# Redesigning a Helical Binder Against a Heavy-Metal-Associated Domain

The binder in this example covers one face of its target, a heavy-metal-associated domain-containing protein from Arenibacter. That face is mixed in character. Apolar and aromatic side chains lie on neighboring strands, with basic and acidic residues around them, and the chain's aromatic tail end lies within reach. A binder here must bury grease and match charge at once. Every structure and every effect on binding described below comes from a prediction model, not from a laboratory measurement.

Target sequence: MWAVAKIQHLKTDADRLKIIRNLNRILDIRVVDVDVLEGKLFFRYKNSFAFEQAKRELYRIGYPMITYTRSGEPNESTDQSYWT

Starting binder sequence: QANGGLSSARFRRLLRRFKRFLKRLIKKLRKKMSPKALRKFARDANIMANDAESFEDQREILALLLNEYQGEGELNISREEYEEYMREHDEIGQ

Predicted structure:
């Protein structure tokens, strides 16, 4: 399962490296990319528990998630996301 | 490097097929996104595609990016269009 999240205070390569180091310590989490220019984090997670651990860790180290989208959500998320 | 040589060849074919699909999709999305948003979408799709390990991974990446860009207001598609793009992707995996 993948997520993309907008990350507060993600501005520099030092921020990027800190996020990578701390998130890759979490079991069932793998960082895919950190886009400093857009302030976005792309990562994989195996389950909802791992996602919540990543969210808490980001908050703890000073880089809280502002918003996020998850691929592991069933049809409800997909239908809700693009219905107008 | 030579780890899973047969799996590596299958993976390269799978990745090539997905990238061809993405090129076709991007052409369709020209009318649904600004040029700036479309370039970001293409960049994100390529980065994530290189991390994909299966067809299901590619499907999840496609769904994620369509939902992300729709939710940010940078993509403007109907549910029917979304389902069509997902079906077209599923057919490529056959």
């Amino acid at each position: 399962m993948w997520a993309v999240a907008k990350i507060q205070h993600l501005k520099t390569d030092a921020d990027r490296l800190k996020i990578i180091r701390n998130l890759n310590r979490i079991l069932d989490i793998r960082v895919v990319d950190v886009d400093v220019l857009e302030g976005k984090l792309f990562f994989r997670y195996k389950n909802s528990f791992a996602f919540e651990q990543a969210k808490r860790e980001l908050y703890r180290i000073g880089y809280p998630m502002i918003t996020y989208t998850r691929s592991g959500e069933p049809n409800e998320s997909t239908d809700q996301s693009y219905w107008t | 490097q030579a780890n899973g040589g047969l799996s590596s060849a299958r993976f390269r074919r799978l990745l090539r097929r997905f990238k061809r699909f993405l090129k076709r999709l991007i052409k369709k999305l020209r009318k649904k996104m600004s040029p700036k948003a479309l370039r970001k979408f293409a960049r994100d799709a390529n980065i994530m595609a290189n991390d994909a390990e299966s067809f299901e991974d590619q499907r999840e990446i496609l769904a994620l990016l369509l939902n992300e860009y729709q939710g940010e207001g940078e993509l403007n598609i109907s549910r029917e269009e979304y389902e069509e793009y997902m079906r077209e992707h599923d057919e490529i995996g056959q």

The starting binder is a 94-residue minibinder that uses three of its helices. On helix 2, R43 forms salt bridges with the target's D33 and D35, I47 sits against the target's D33, and M48 rests on the target's W2 and F42. D51 and the loop residue E53 pair with the target's R30 and R44. On helix 3, D57, E60, I61 and L64 gather around the target's W2, while E68 and E72 pair with the target's K40. Helix 4 supplies R79 and Y82, near the target's tail.

Each candidate below carries one or two edits to the incumbent, the best design so far.

## 1. Candidate Q70F

Following Q70F, this binder is predicted to bind the target far less tightly. In the incumbent, Q70 on helix 3 lies against the target's Y82, and its side chain hydrogen-bonds to that residue's backbone. With phenylalanine, the model settles on no reliable placement, so no new contacts can be read. A likely factor is polarity: phenylalanine's side chain cannot form that hydrogen bond. The incumbent stays.

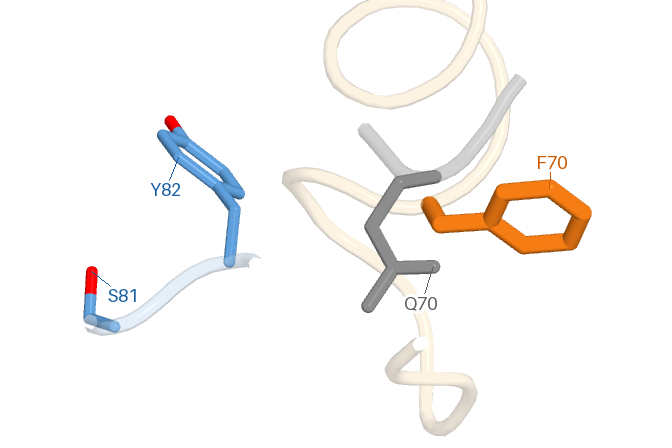
Close-up of Q70F near the target's S81 and Y82, with the old side chain in gray, the new one in orange and the target's residues in blue. Here and below, any dashes link polar atoms that lie close in one sampled model; the text follows the consensus of the predictions, so the two can differ.

## 2. Candidate I47D/E72K

Variant I47D/E72K, scored against the target: a large predicted loss in affinity. I47 on helix 2 sits against the target's D33, and E72 on helix 3 forms a salt bridge with the target's K40. The edited complex has no dependable modelled pose. Both edits probably set like charges facing each other, aspartate near D33 and lysine near K40, but the pair cannot show which matters more. The incumbent is kept.

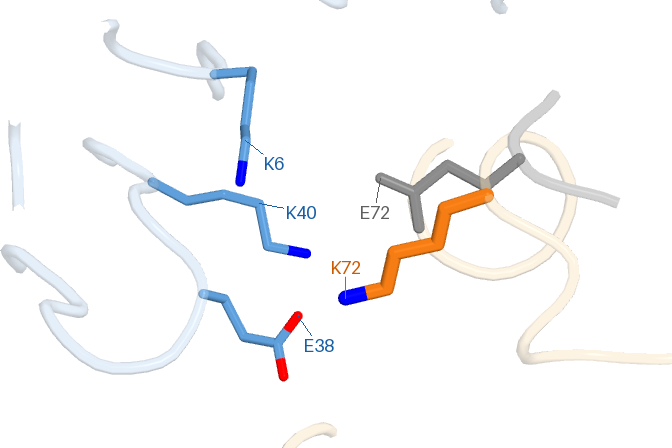
Close-up of E72K, with the target's K6, E38 and K40.

## 3. Candidate G71A

Carrying G71A, the binder is, in relation to the incumbent, improved in predicted binding. Neither the glycine nor the alanine, on helix 3, holds a lasting contact with the target. Changes appear elsewhere: D51 gains a hydrogen bond to the target's W2 but loses its salt bridge with the target's R44, and E68 now also rests on the target's T69. These shifts do not clearly explain the gain. G71A is carried forward in the new incumbent.

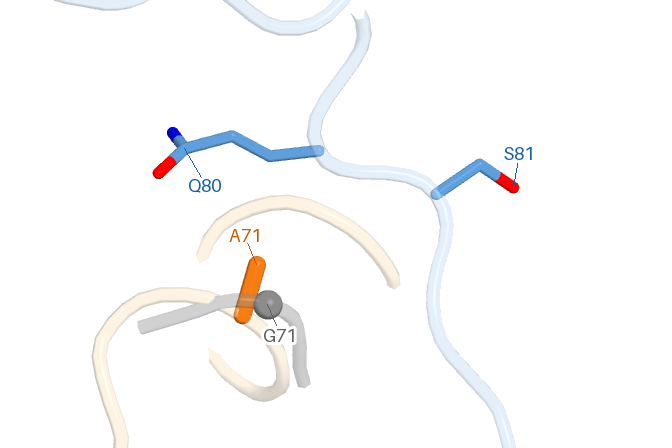
Close-up of G71A, with the target's Q80 and S81.

## 4. Candidate R43A

A change is made to the binder: R43A. The predicted outcome for binding is a steep decline. In the incumbent, R43 on helix 2 forms a salt bridge with the target's D35. Alanine is small and uncharged, so it cannot replace that pairing, which probably contributes to the result. The model finds no trustworthy arrangement for the edited complex, so nothing more can be read from its contacts. The incumbent stands.

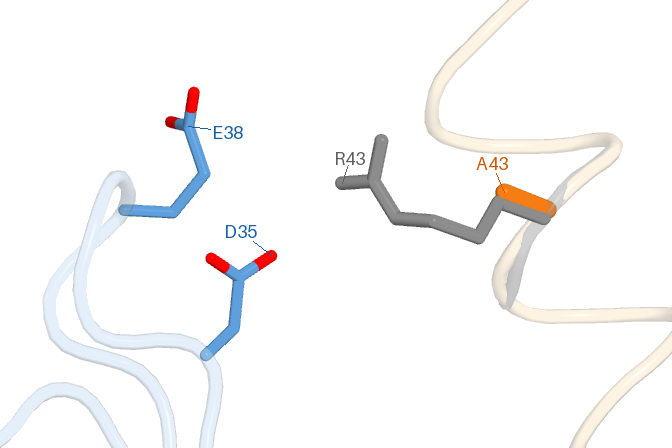
Close-up of R43A, with the target's D35 and E38.

## 5. Candidate A71H/Y82I

It seems that A71H/Y82I, when placed in the incumbent, is strongly unfavorable to predicted binding. A71 has no steady partner on the target, whereas H71 hydrogen-bonds to the target's N75 and lies against it. On helix 4, Y82 rests on the target's W83, a contact that I82 does not recover. The whole pose also moves, and N67 loses its contacts with the target's W83. Losing an aromatic partner for that tryptophan may matter, but the two edits cannot be separated. The incumbent is retained.

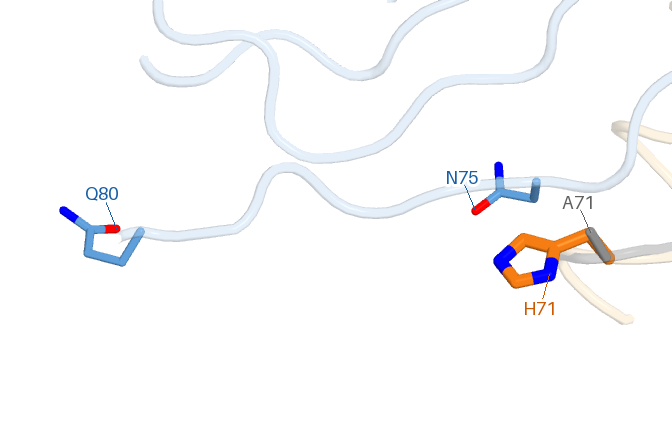
Close-up of A71H, with the target's N75 and Q80.

## 6. Candidate E60Q

Now, when it comes to E60Q, predicted binding to the target gets worse. E60 on helix 3 lies against the target's W2 and hydrogen-bonds to the target's S71. Q60 still touches both residues, but the hydrogen bond is gone, as is the one between D51 and the target's W2. The two side chains are nearly equal in size, so the missing negative charge is the likelier cause. The edit is not carried forward.

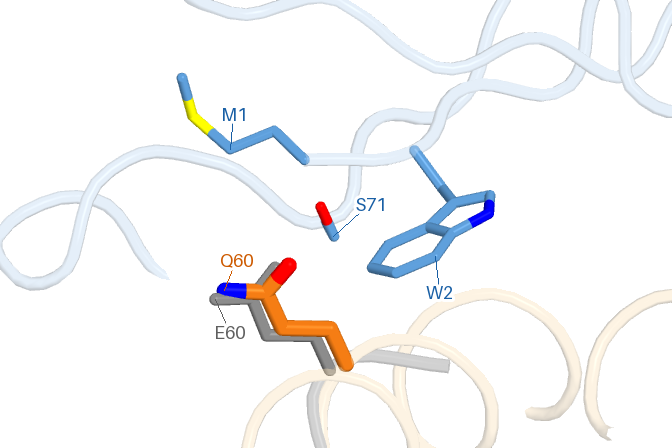
Close-up of E60Q, with the target's M1, W2 and S71.

## 7. Candidate D57P/I61V

Following D57P/I61V, this binder is predicted to bind the target much less tightly. Both positions are on helix 3 and touch the target's W2, and D57 also forms a salt bridge with the target's R44. The edited complex yields no pose worth interpreting. Proline brings no charge to meet R44, which may be part of the problem, though the smaller valine could contribute as well. The incumbent remains in place.

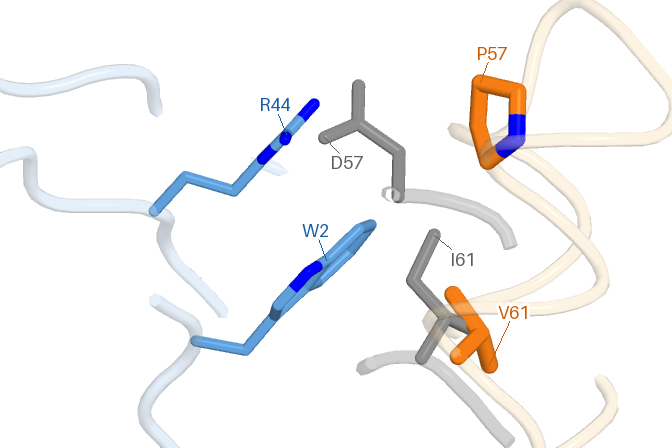
Close-up of D57P and I61V, with the target's W2 and R44.

## 8. Candidate I47H

Variant I47H, scored against the target: a large predicted loss in affinity. I47 makes an apolar contact with the target's D33, while H47 makes a hydrogen bond to the same residue. E53 also gains a salt bridge with the target's R30, but D51 loses its hydrogen bond to the target's W2. On paper the trade looks fair, yet it is not favored. Perhaps this position needs an apolar side chain more than another polar link. The incumbent is unchanged.

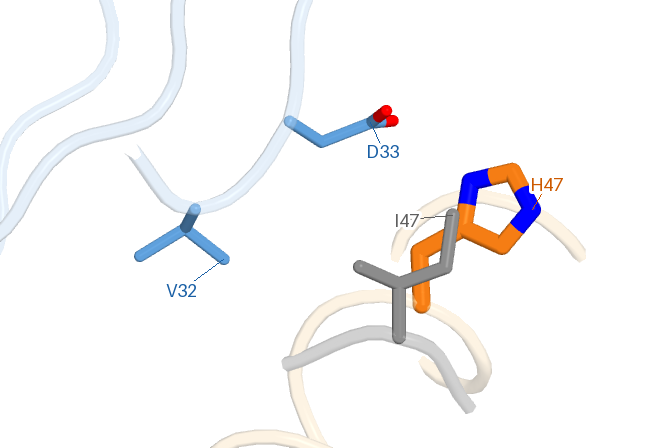
Close-up of I47H, with the target's V32 and D33.

## 9. Candidate N67Y

Carrying N67Y, the binder is, in relation to the incumbent, impaired in predicted binding. N67 on helix 3 hydrogen-bonds to the target's W83 and rests on it. Y67 keeps the contact with W83, adds one with the target's T69, and hydrogen-bonds to the backbone of the target's D79. Meanwhile L64 loses the target's A3, and E68 loses its packing against T69. The larger ring may disturb its neighbors more than its new contacts repay. The incumbent holds.

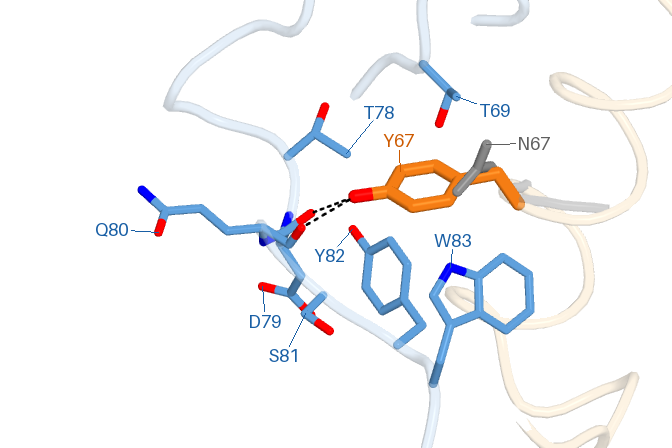
Close-up of N67Y, with the target's T69 and its stretch from T78 to W83.

## 10. Candidate M48L

A change is made to the binder: M48L. The predicted outcome for binding is an improvement. M48 on helix 2 rests on the target's W2 and F42; L48 keeps both and adds the target's V32. D51 exchanges its hydrogen bond to W2 for packing against it and regains a salt bridge with the target's R44, while N67 loses its hydrogen bond to W83. The extra apolar contact probably helps. M48L joins G71A in the new incumbent.

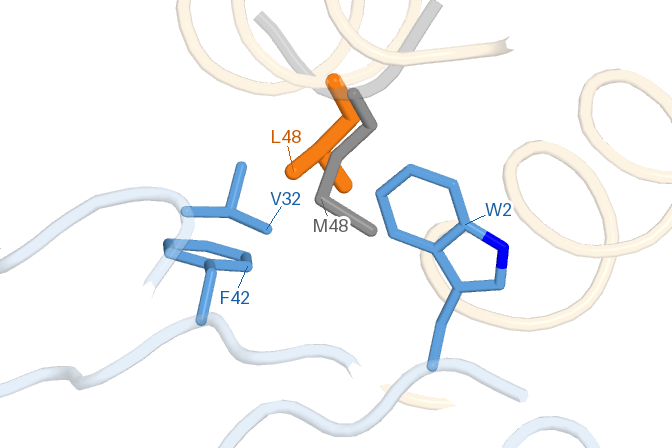
Close-up of M48L, with the target's W2, V32 and F42.

## 11. Candidate D57E/R79K

It seems that D57E/R79K, when placed in the incumbent, is unfavorable to predicted binding. E57 keeps both the contact with the target's W2 and the salt bridge with the target's R44. On helix 4, K79 makes only a faint contact with the target's W83, where R79 sat firmly. L48 and D51 also lose their packing on W2, and E60 loses its packing on S71. The longer glutamate may crowd this region, but the pair leaves the cause open. The incumbent is kept.

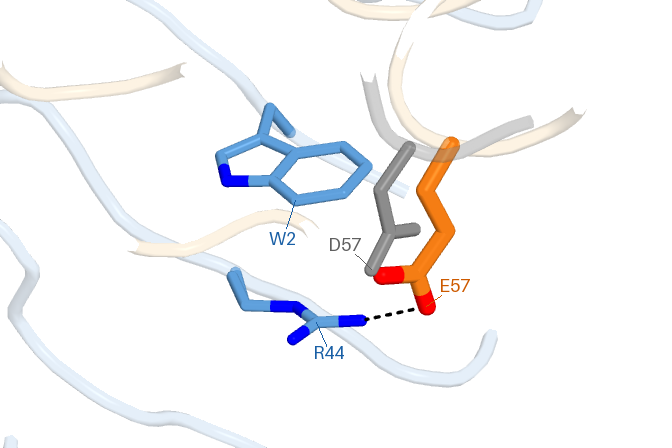
Close-up of D57E, with the target's W2 and R44.

## 12. Candidate D44I

Now, when it comes to D44I, predicted binding to the target gets much worse. D44 on helix 2 touches the target's F42 but lies close to the target's D35, a like charge. I44 removes that repulsion, keeps F42 and adds the target's D33. Even so, L48 and D51 lose their packing on the target's W2. The local contacts do not explain so large a drop. The incumbent stays.

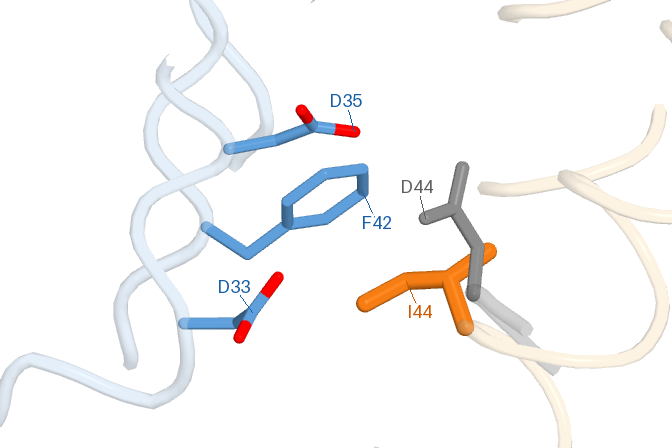
Close-up of D44I, with the target's D33, D35 and F42.

## 13. Candidate L48V

Following L48V, this binder is predicted to bind the target far less tightly. L48 touches the target's W2, V32 and F42; V48 keeps W2 and F42 but loses V32. Valine is also apolar but smaller, so it probably fills the space less well. No other contact changes, which makes this an unusually clean comparison. The leucine remains in the incumbent.

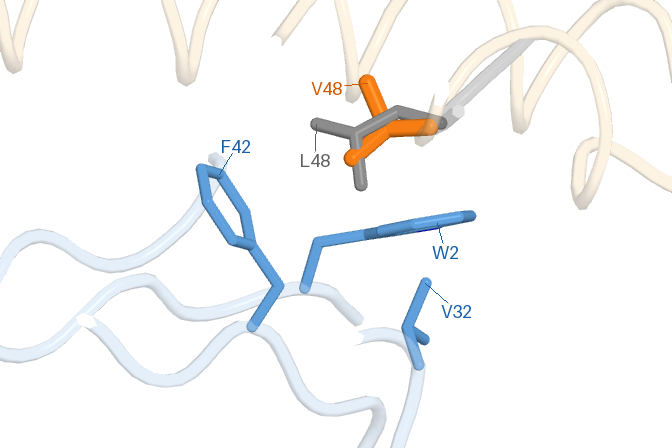
Close-up of L48V, with the target's W2, V32 and F42.

## 14. Candidate D57S/E68L

Variant D57S/E68L, scored against the target: a large predicted loss in affinity. S57 still touches the target's W2 but no longer pairs with the target's R44. L68 stays against the target's V4 and T69 but gives up a salt bridge with the target's K40 and a hydrogen bond to T69. E72 loses K40 too, although D44 picks it up. Two negative charges facing basic residues are gone, a plausible shared cause. The incumbent is not replaced.

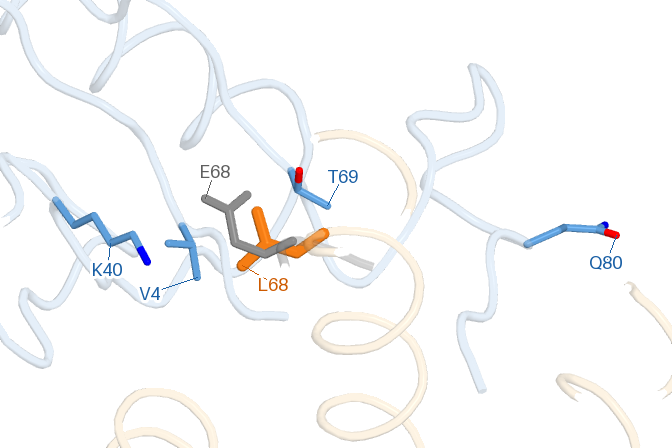
Close-up of E68L, with the target's V4, K40, T69 and Q80.

## 15. Candidate L64F

Carrying L64F, the binder is, in relation to the incumbent, severely impaired in predicted binding. L64 on helix 3 is the best-connected apolar residue here, touching the target's W2, A3, V4, T69, R70 and S71. With phenylalanine, the model cannot place the complex reliably. The bulkier aromatic ring may simply be too large for a position so closely surrounded. The leucine is retained.

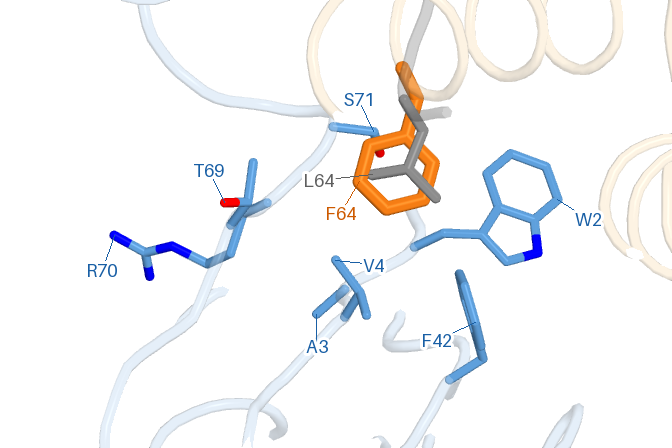
Close-up of L64F, with the target's W2, A3, V4, F42, T69, R70 and S71.

## 16. Candidate E72N

A change is made to the binder: E72N. The predicted outcome for binding is essentially no change. E72 forms a salt bridge with the target's K40, and N72 finds no steady partner. E68 also loses its pairing with K40, but D44 gains one, and N67 regains a hydrogen bond to the target's W83. Another acid meeting K40 may offset the lost charge. With no gain to justify it, the edit is not carried forward.

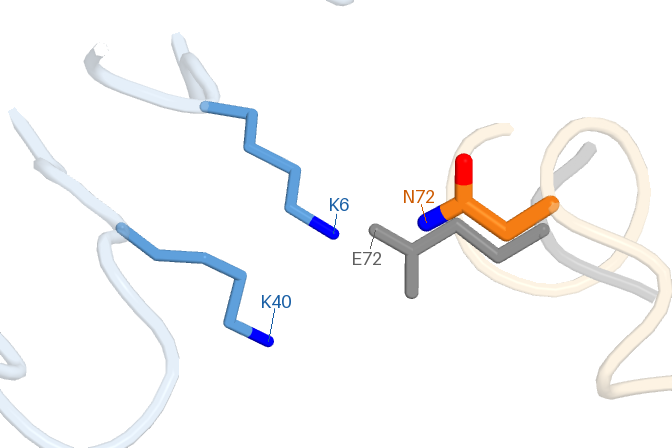
Close-up of E72N, with the target's K6 and K40.

## 17. Candidate D44N/D57S

It seems that D44N/D57S, when placed in the incumbent, is strongly unfavorable to predicted binding. N44 keeps the contact with the target's F42 and no longer sets a negative charge near the target's D35. S57 keeps the target's W2 but loses the salt bridge with the target's R44. L48 and D51 also lose their packing on W2. The missing charge opposite R44 is a reasonable suspect, though the edits are not separated. The incumbent stands.

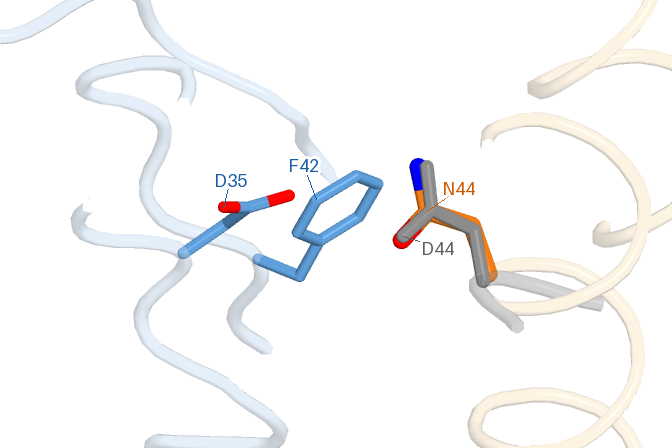
Close-up of D44N, with the target's D35 and F42.

## 18. Candidate D57A/A71E

Now, when it comes to D57A/A71E, predicted binding to the target gets worse. A57 touches the target's W2 but cannot pair with the target's R44. E71 gives up a contact with the target's Y82 for a hydrogen bond to the target's T69. D51 gains a hydrogen bond to W2, while it and L48 lose their packing there. Losing the charge at 57 probably hurts, but A71E may share the blame. The incumbent is kept.

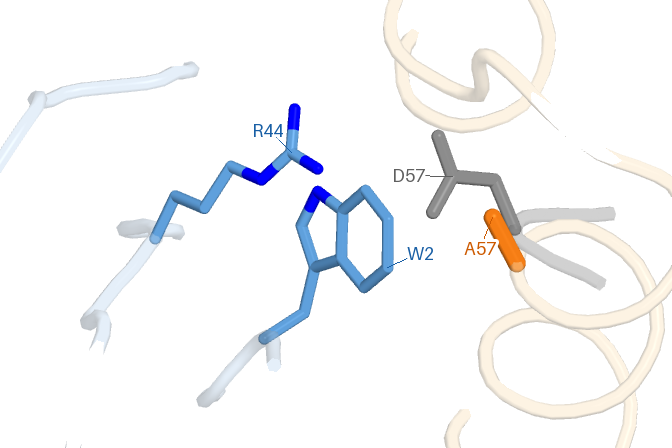
Close-up of D57A, with the target's W2 and R44.

## 19. Candidate D51A/R79K

Following D51A/R79K, this binder is predicted to bind the target more tightly. D51 touches the target's W2 and V32 and forms a salt bridge with the target's R44; A51 keeps only W2. K79 rests on the target's W83 much as R79 did, and N67 regains its hydrogen bond to W83. D57 and E53 still pair with R44, so the charge at 51 may be redundant. Neither edit is isolated, and both are carried forward.

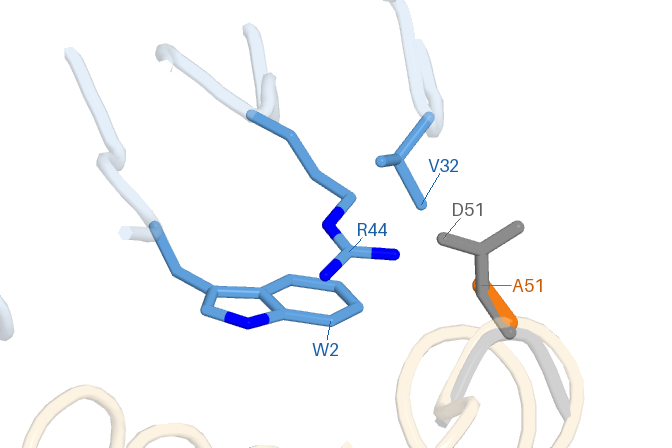
Close-up of D51A, with the target's W2, V32 and R44.

## The Final Design

The last incumbent is the overall best. It combines G71A, M48L, D51A and R79K, and its predicted binding is far better than that of the starting design.

Final binder sequence: QANGGLSSARFRRLLRRFKRFLKRLIKKLRKKMSPKALRKFARDANILANAAESFEDQREILALLLNEYQAEGELNISKEEYEEYMREHDEIGQ

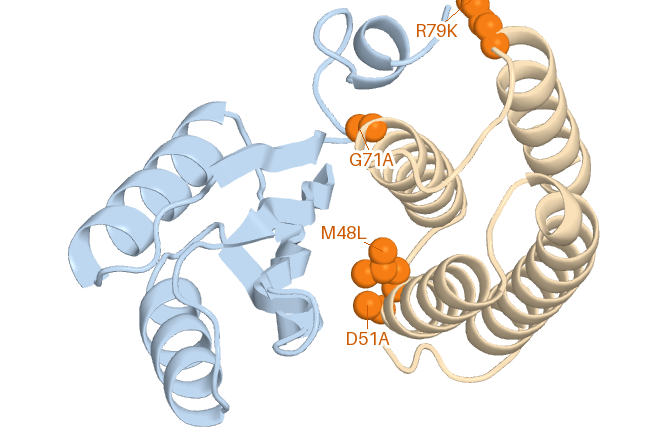
The whole final complex, with the target in pale blue, the binder in pale orange and the side chains that differ from the start shown as orange spheres.

## What This Target Wants from a Binder

The predictions favor a compact apolar core around the target's W2. Leucine suits position 48, where it also reaches V32 and F42; methionine and valine both fare worse. Leucine also suits position 64, where phenylalanine is strongly disfavored. Position 47 appears to want an apolar side chain, since histidine fails alone and aspartate fails within a pair.

Around that core, charge should be complementary. R43 answers the target's acidic D33 and D35, and its loss is predicted to be costly. E60 is favored over glutamine beside W2 and S71. Aspartate at 57, facing R44, outlasts every replacement tried, though each arrived with a second edit. Not every charge is equally valuable: E72 can become asparagine with little predicted effect, and alanine at 51 appears in an improved pair. Nor does apparent repulsion always mark a weak spot, since D44 sits near D35 and yet isoleucine there is far worse.

Near the target's tail, the predictions favor keeping Q70 and N67, whose larger aromatic replacements both lose. A small alanine is best at 71; histidine and glutamate appear there only in losing pairs. Y82 may be worth keeping for its contact with W83, though its one replacement is also confounded. Lysine at 79 appears in one losing pair and one winning pair, so its own effect stays open.

The broad advice is to fill the apolar center with side chains of the right size, keep acids facing R44 and K40 and a base facing D33 and D35, and avoid bulky rings where the fit is already close. A new contact is not a gain in itself: several disfavored candidates make one while disturbing others.